Mutating a minibinder against a pyridoxamine 5'-phosphate oxidase-like protein

The target was a pyridoxamine 5'-phosphate oxidase-like FMN-binding protein from Paracoccaceae. Its site consisted mostly of β-strands, with a short loop between two of them.

Target sequence: MTLVSDHMDTTNPTPSHPAGEPISADRVWEIIKAIDIAMLVTRWSDGLRGRPMSTIAMHEKGLIYILTEMNSPAAADIRADGSVFLTYQGRGDHVALEGKARINPDKGLVKDLWNPGAQLFWPEGPEANDVMVLEIDPGHADVWDGPGLLGGIASIVSAAVKGRSPDLGDRGQVDL

Starting design, a 64-residue minibinder: MRIFRNPDFDLYVRFSEDDDGSAEFEFYAKPKNKNGSREDQAAAAMQASQAFQAYLAWRRRRRR

Predicted starting complex, target first:
Amino acid sequence: MTLVSDHMDTTNPTPSHPAGEPISADRVWEIIKAIDIAMLVTRWSDGLRGRPMSTIAMHEKGLIYILTEMNSPAAADIRADGSVFLTYQGRGDHVALEGKARINPDKGLVKDLWNPGAQLFWPEGPEANDVMVLEIDPGHADVWDGPGLLGGIASIVSAAVKGRSPDLGDRGQVDL
Amino acid sequence: MRIFRNPDFDLYVRFSEDDDGSAEFEFYAKPKNKNGSREDQAAAAMQASQAFQAYLAWRRRRRR
């Protein structure tokens, strides 16, 4: 039973986290595809800023795409520093991943990624606006595949101001 | 605008709604030390995600 410990209230000198079960990259890709919307965190001169963005996870390419406008704050931040962070919060699953973002110059990619949600947001279509692709190469991910909504919320609330790492049940780590 | 004060950063969250029903959510975090660590980034993003989900739930107002 202790082999599956998800609690971290120990005095372990190095980590302040429980060792979770190994989690597969495939499972992480399933989770982020199902959640779709992520908080995209970018770096700017005064710190960090972020906003929710619809993401298009392409597991077969190992990349995450976001459609956005060329002059958006996110695009400006990424031009200056491509280090980004994405968090996906589902009903009982959470993923926090770091990545390297770049602006993909392939104009055909905007059309390839175009979808009904994008059409609703940009009614004039992919060519009538300065829409472009943010291409994100994800790296390290932390995953919480926990017991459900109540467990996740309670852990986040109790740890949010104090610990740097909320205790969301079983925590997994994987490089994508 | 809402402000969440934390030991390692302050989180500023803004919601706005346009007349056409579109809504915007933004946040920014000011780390209290020079650079936000990865852990600080994750914490700020998760707290902002919670605020966003609470806002969406409040907006839906369903039910009962």
């Amino acid at each position: 039973m202790t082999l599956v410990s998800d609690h971290m209230d120990t005095t372990n000198p190095t980590p302040s986290h429980p060792a979770g079960e190994p989690i597969s990259a495939d499972r992480v890709w399933e989770i982020i595809k199902a959640i779709d919307i992520a908080m995209l965190v970018t770096r700017w001169s005064d710190g960090l800023r972020g906003r929710p963005m619809s993401t298009i996870a392409m597991h077969e390419k190992g990349l995450i795409y976001i459609l956005t406008e060329m002059n958006s704050p996110a695009a400006a931040d990424i031009r200056a520093d491509g280090s980004v962070f994405l968090t996906y919060q589902g009903r009982g699953d959470h993923v926090a991943l770091e990545g390297k973002a770049r602006i993909n110059p392939d104009k055909g990619l905007v059309k390839d990624l175009w979808n009904p949600g994008a059409q609703l947001f940009w009614p004039e279509g992919p060519e009538a606006n300065d829409v472009m692709v943010l291409e994100i190469d994800p790296g390290h991910a932390d995953v919480w595949d926990g017991p459900g909504l109540l467990g996740g919320i309670a852990s986040i609330v109790s740890a949010a101001v104090k610990g740097r790492s909320p205790d969301l049940g079983d925590r997994g780590q994987v490089d994508l | 605008m809402r402000i969440f004060r934390n030991p390692d950063f302050d989180l500023y969250v803004r919601f706005s709604e346009d007349d056409d029903g579109s809504a915007e959510f933004e946040f920014y975090a000011k780390p209290k030390n020079k650079n936000g660590s990865r852990e600080d980034q994750a914490a700020a993003a998760m707290q902002a995600s919670q605020a966003f989900q609470a806002y969406l739930a409040w907006r839906r107002r369903r039910r009962r």

Every structure and every effect on binding described here was computed, and none was measured.

In the starting model, the binder's second strand ran along the target, with binder F27 and A29 forming backbone hydrogen bonds to target G50 and L48. Binder F25 and F52 lay against target M39 and P52. The binder's helix crossed target F85, T87 and W144, and its R38 formed a salt bridge with target E98. Each mutant was compared with the working design, the best one found up to that point.

The first mutant, F27H, was predicted to bind more weakly. Besides its backbone bond, binder F27 had rested against target M39, R49 and G50. With histidine, the binder could not be placed reliably. Histidine keeps a flat ring but is smaller and more polar, which probably suited the surface around the methionine less well.

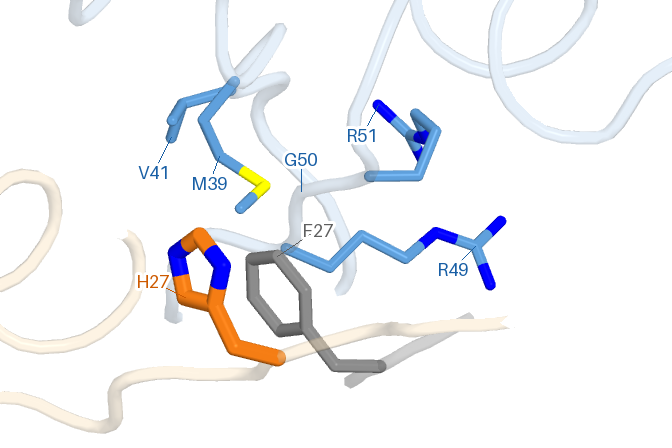
F27H near target M39, V41, R49, G50 and R51, with the old side chain in gray, the new one in orange and target residues in blue. In every panel, a dashed line is a polar contact in that particular model; the text goes by what most predictions agree on, which may be fewer bonds.

E26Q ranked about the same as the starting design and was not kept. Binder residue 26, on the second strand, only grazed target G50 as either glutamate or glutamine, although the binder moved. The negative charge therefore seemed to contribute little.

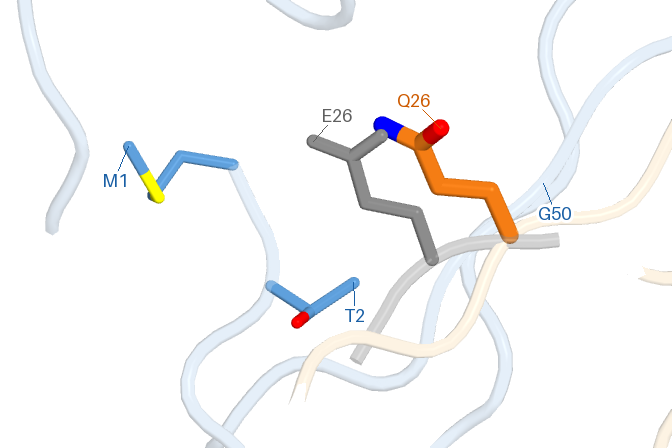
E26Q with target M1, T2 and G50.

F52H was predicted to impair binding greatly. From the helix, binder F52 had covered target M39 and P52, while the histidine mutant had no dependable bound arrangement. Methionine and proline offer nonpolar surfaces, so a polar ring would likely give up hydrogen bonds to water and gain little in return.

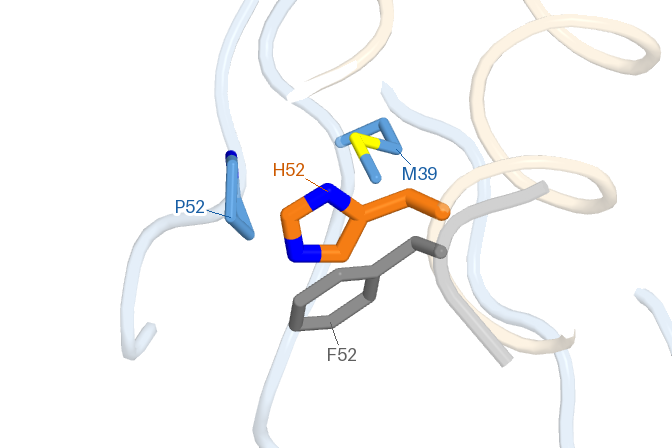
F52H laid onto the earlier design's pose, with target M39 and P52.

Y28L ranked lower. Binder Y28, on the second strand, had leaned on target W44 and R49, and with leucine the docking became uncertain. Leucine is hydrophobic, but it probably could not replace the broad ring face that tyrosine presents to tryptophan and arginine.

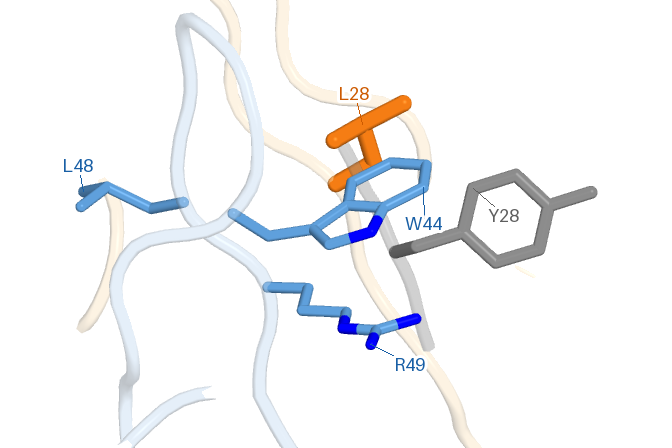
Y28L beside target W44, L48 and R49.

D40S was predicted to bind much more tightly and became the working design. Neither aspartate nor serine at this position in the binder's helix made a consistent contact with the target, but the binder settled differently. Removing a charge may have altered the helix or its placement, though the contacts did not explain the gain.

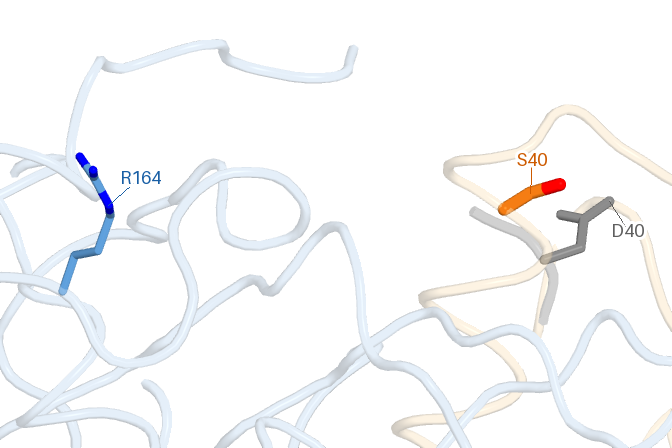
D40S with target R164.

On this new background, A45G was expected to hurt. Binder A45, in the helix, had nestled against target V41 and F85 and made a backbone hydrogen bond to T87. Glycine kept the bond but lost the nonpolar contacts. As the binder moved, its F27 gained target M39 and V41, and its F9 left L48. The alanine methyl group probably filled a small space, and glycine also tends to loosen helices.

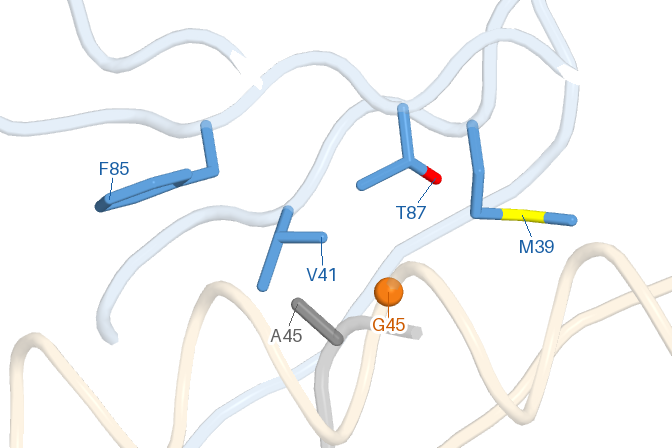
A45G among target M39, V41, F85 and T87.

Q47A ranked far worse. Neither side chain at this helix position of the binder touched the target consistently, yet the binder was repositioned and its F27 picked up target V41. No lost contact accounted for the drop.

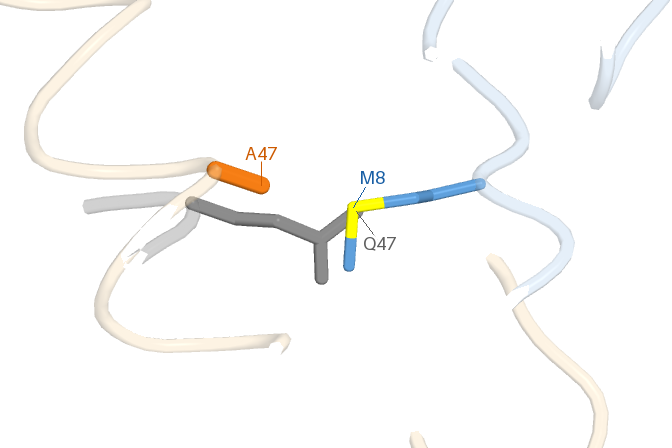
Q47A with target M8, the old binder laid onto the new pose.

With Q47I, the design was predicted to bind much more weakly. Isoleucine found no lasting partner on the target either. Binder F27 gained target M39 and V41, while binder F9 and A29 lost their nonpolar contact with L48 and binder A45 lost V41. Since both a small and a bulky nonpolar residue fared badly, the polar glutamine may have favored the original placement indirectly.

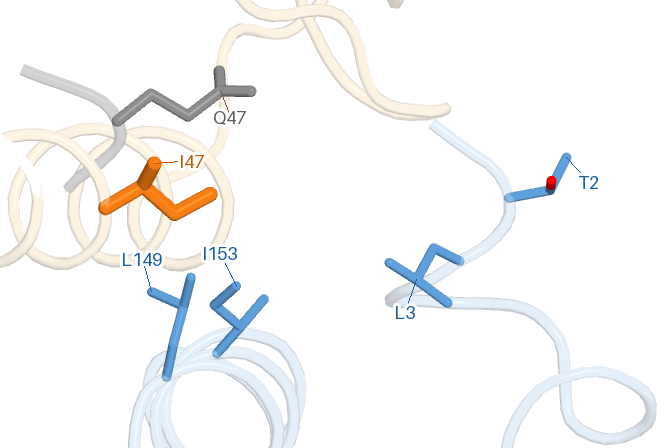
Q47I with target T2, L3, L149 and I153.

F52H, now tried in the design carrying D40S, again ranked far lower. The phenylalanine had still been lying over target M39 and P52, and histidine once more left the complex poorly defined. The repeat supported the inference that this patch preferred a nonpolar ring.

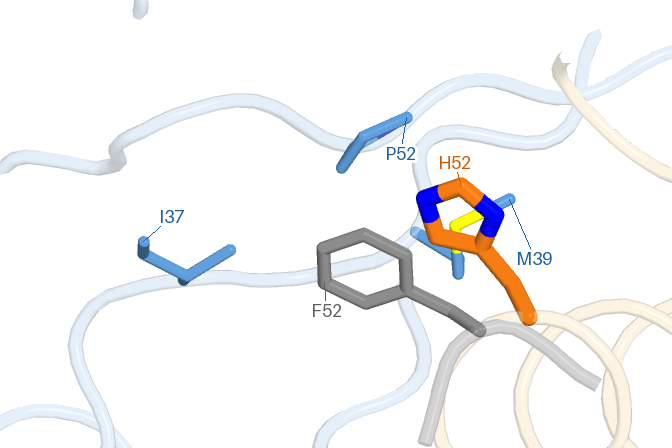
F52H laid onto the earlier design's pose, with target I37, M39 and P52.

A29F was expected to hurt considerably. On the second strand, binder A29 both hydrogen-bonded to the backbone of target L48 and lay against that residue. Phenylalanine gave no trustworthy model of the complex. Paired backbones sit at a nearly fixed distance, so a large ring may have had nowhere to go.

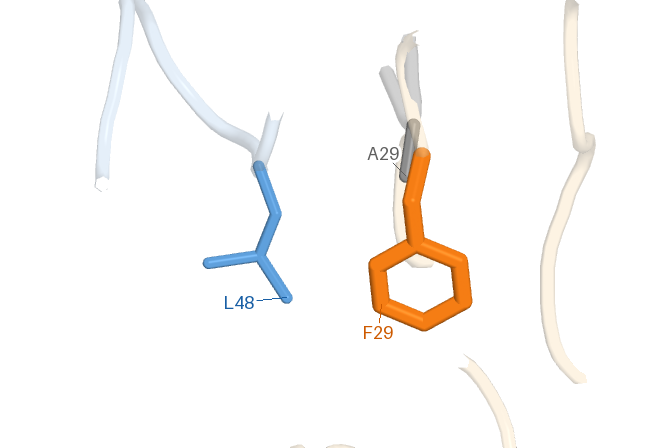
A29F next to target L48.

A29M ranked far worse too. Where alanine had bonded to and touched target L48, methionine left the binder without a well-defined position. Methionine is flexible and unbranched, so the two results together suggested that size was the obstacle at binder position 29.

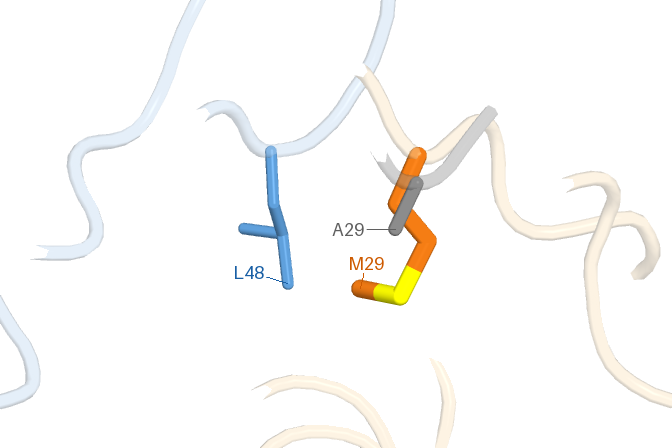
A29M laid onto the earlier design's pose, with target L48.

E39V was predicted to impair binding severely. This residue of the binder's helix had no persistent target contact before or after. In the altered arrangement, binder F27 gained target M39 and V41, and binder Y28 hydrogen-bonded to D46. Meanwhile binder F9 and A29 lost their nonpolar contact with L48, and binder A45 lost V41. Valine is branched close to the backbone and suits helices poorly, which may have contributed, but the cause remained unclear.

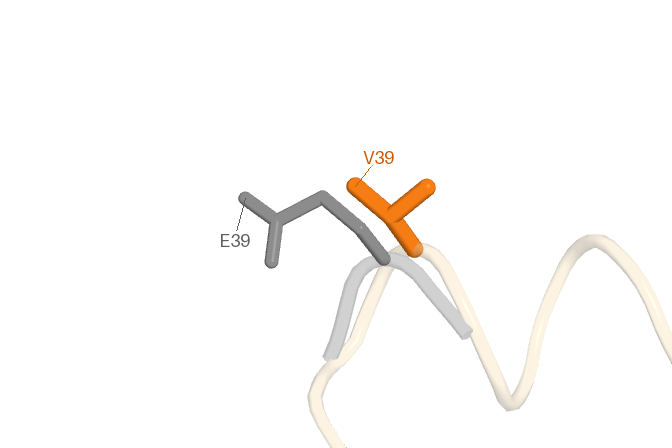
E39V, with the old binder laid onto the new pose and no target residue close enough to draw.

F9A ranked much lower. Binder F9 had reached from the first strand to target L48, and after its ring was removed no reliable docking emerged. The ring probably helped bury the leucine, and it may also have supported the binder's own fold.

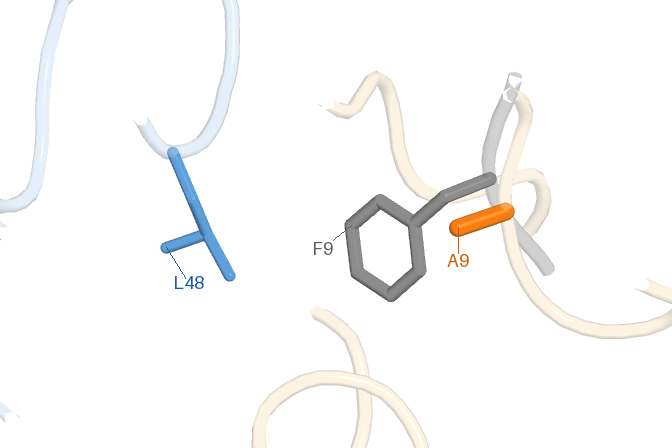
F9A laid onto the earlier design's pose, with target L48.

E26S was predicted to bind more weakly. Like glutamate, serine at this binder position only brushed target G50, and the binder moved. Glutamine had been tolerated earlier, albeit before D40S, so length may have mattered more than charge. The contacts themselves offered no explanation.

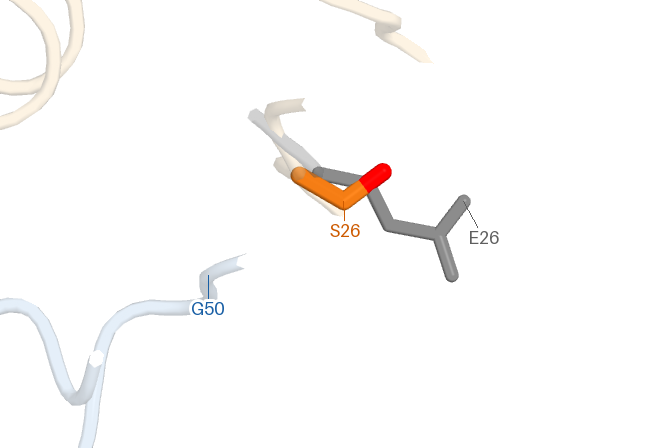
E26S with target G50, the old binder laid onto the new pose.

A42Q was predicted to improve binding and joined D40S in the working design. Binder A42, in the helix, had touched target F85. Glutamine kept that contact and, with some repositioning of the binder, added a hydrogen bond to target D142. Its chemistry plausibly suited this border between nonpolar and charged surface, since its carbon chain can lie against a ring while its amide donates a hydrogen bond to a carboxylate.

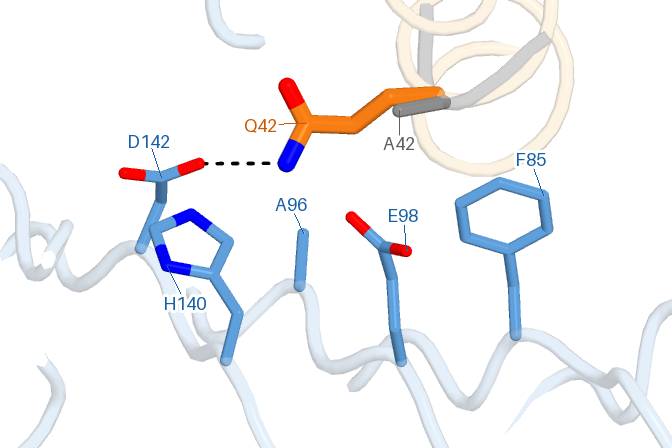
A42Q among target F85, A96, E98, H140 and D142, with the old binder laid onto the new pose.

Q47A, retried with A42Q present, again ranked far lower. Where glutamine had made no regular contact, alanine made marginal ones with target I156 and A160. Binder F27 gained target M39, V41 and R49, but binder A45 lost V41 and binder S49 lost its hydrogen bond to the backbone of target T87. This suggested that the helix had slipped from its seat, though why was not evident.

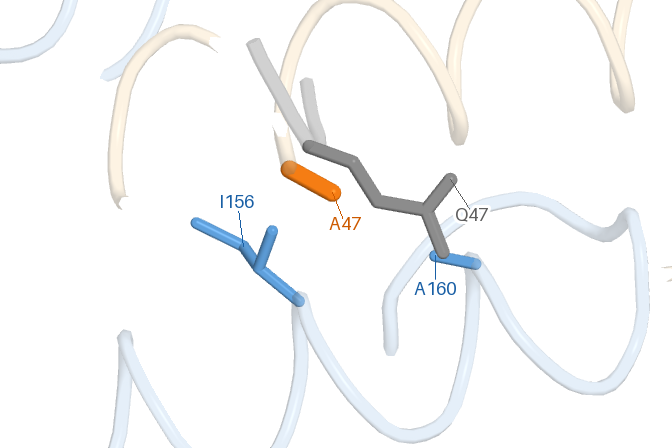
Q47A with target I156 and A160, the old binder laid onto the new pose.

The best design overall was D40S+A42Q. It ranked far better than the starting design, and its interface was predicted with confidence.

Final design: MRIFRNPDFDLYVRFSEDDDGSAEFEFYAKPKNKNGSRESQQAAAMQASQAFQAYLAWRRRRRR

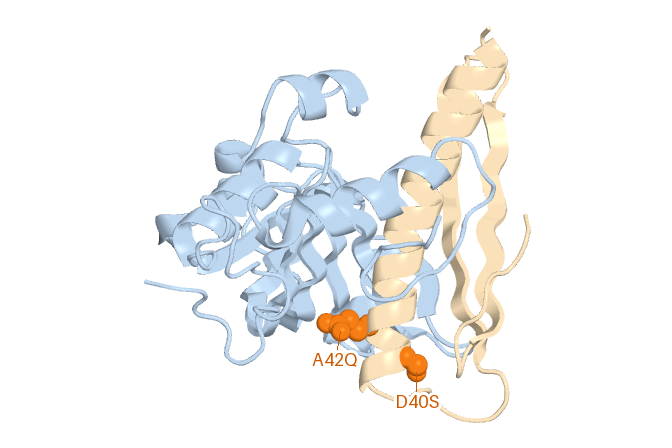
The whole final complex, with the target in pale blue, the binder in pale orange and the side chains that differ from the start as orange spheres.

For this target, the predictions favored a binder strand paired with the backbone of target L48 and G50 and surrounded by aromatic side chains. These were binder F9 against target L48, F27 at G50, Y28 against W44 and R49, and F52 over M39 and P52. Binder F25 shared that last patch but was never varied. Alanine was preferred at binder position 29, beside target L48, and at 45, against V41 and F85.

Along the helix, the predictions favored glutamine at binder position 42, reaching target D142, and serine over aspartate at 40. The final model also had binder R38 paired with target E98, M46 against A96 and W144, and hydrogen bonds from binder Q41, S49 and Q53 to target R43, T87 and Q89 respectively, though none of these was tested by mutation.

The changes the predictions disfavored were histidine at binder positions 27 or 52, loss of the ring at 9 or 28, bulk at 29, glycine at 45 and serine at 26. They also favored keeping binder E39 and Q47 over the nonpolar replacements tried, even though neither held a lasting contact with the target. Several lower-ranking mutants gained contacts at binder F27, so a new contact was best judged alongside what happened to the rest of the interface.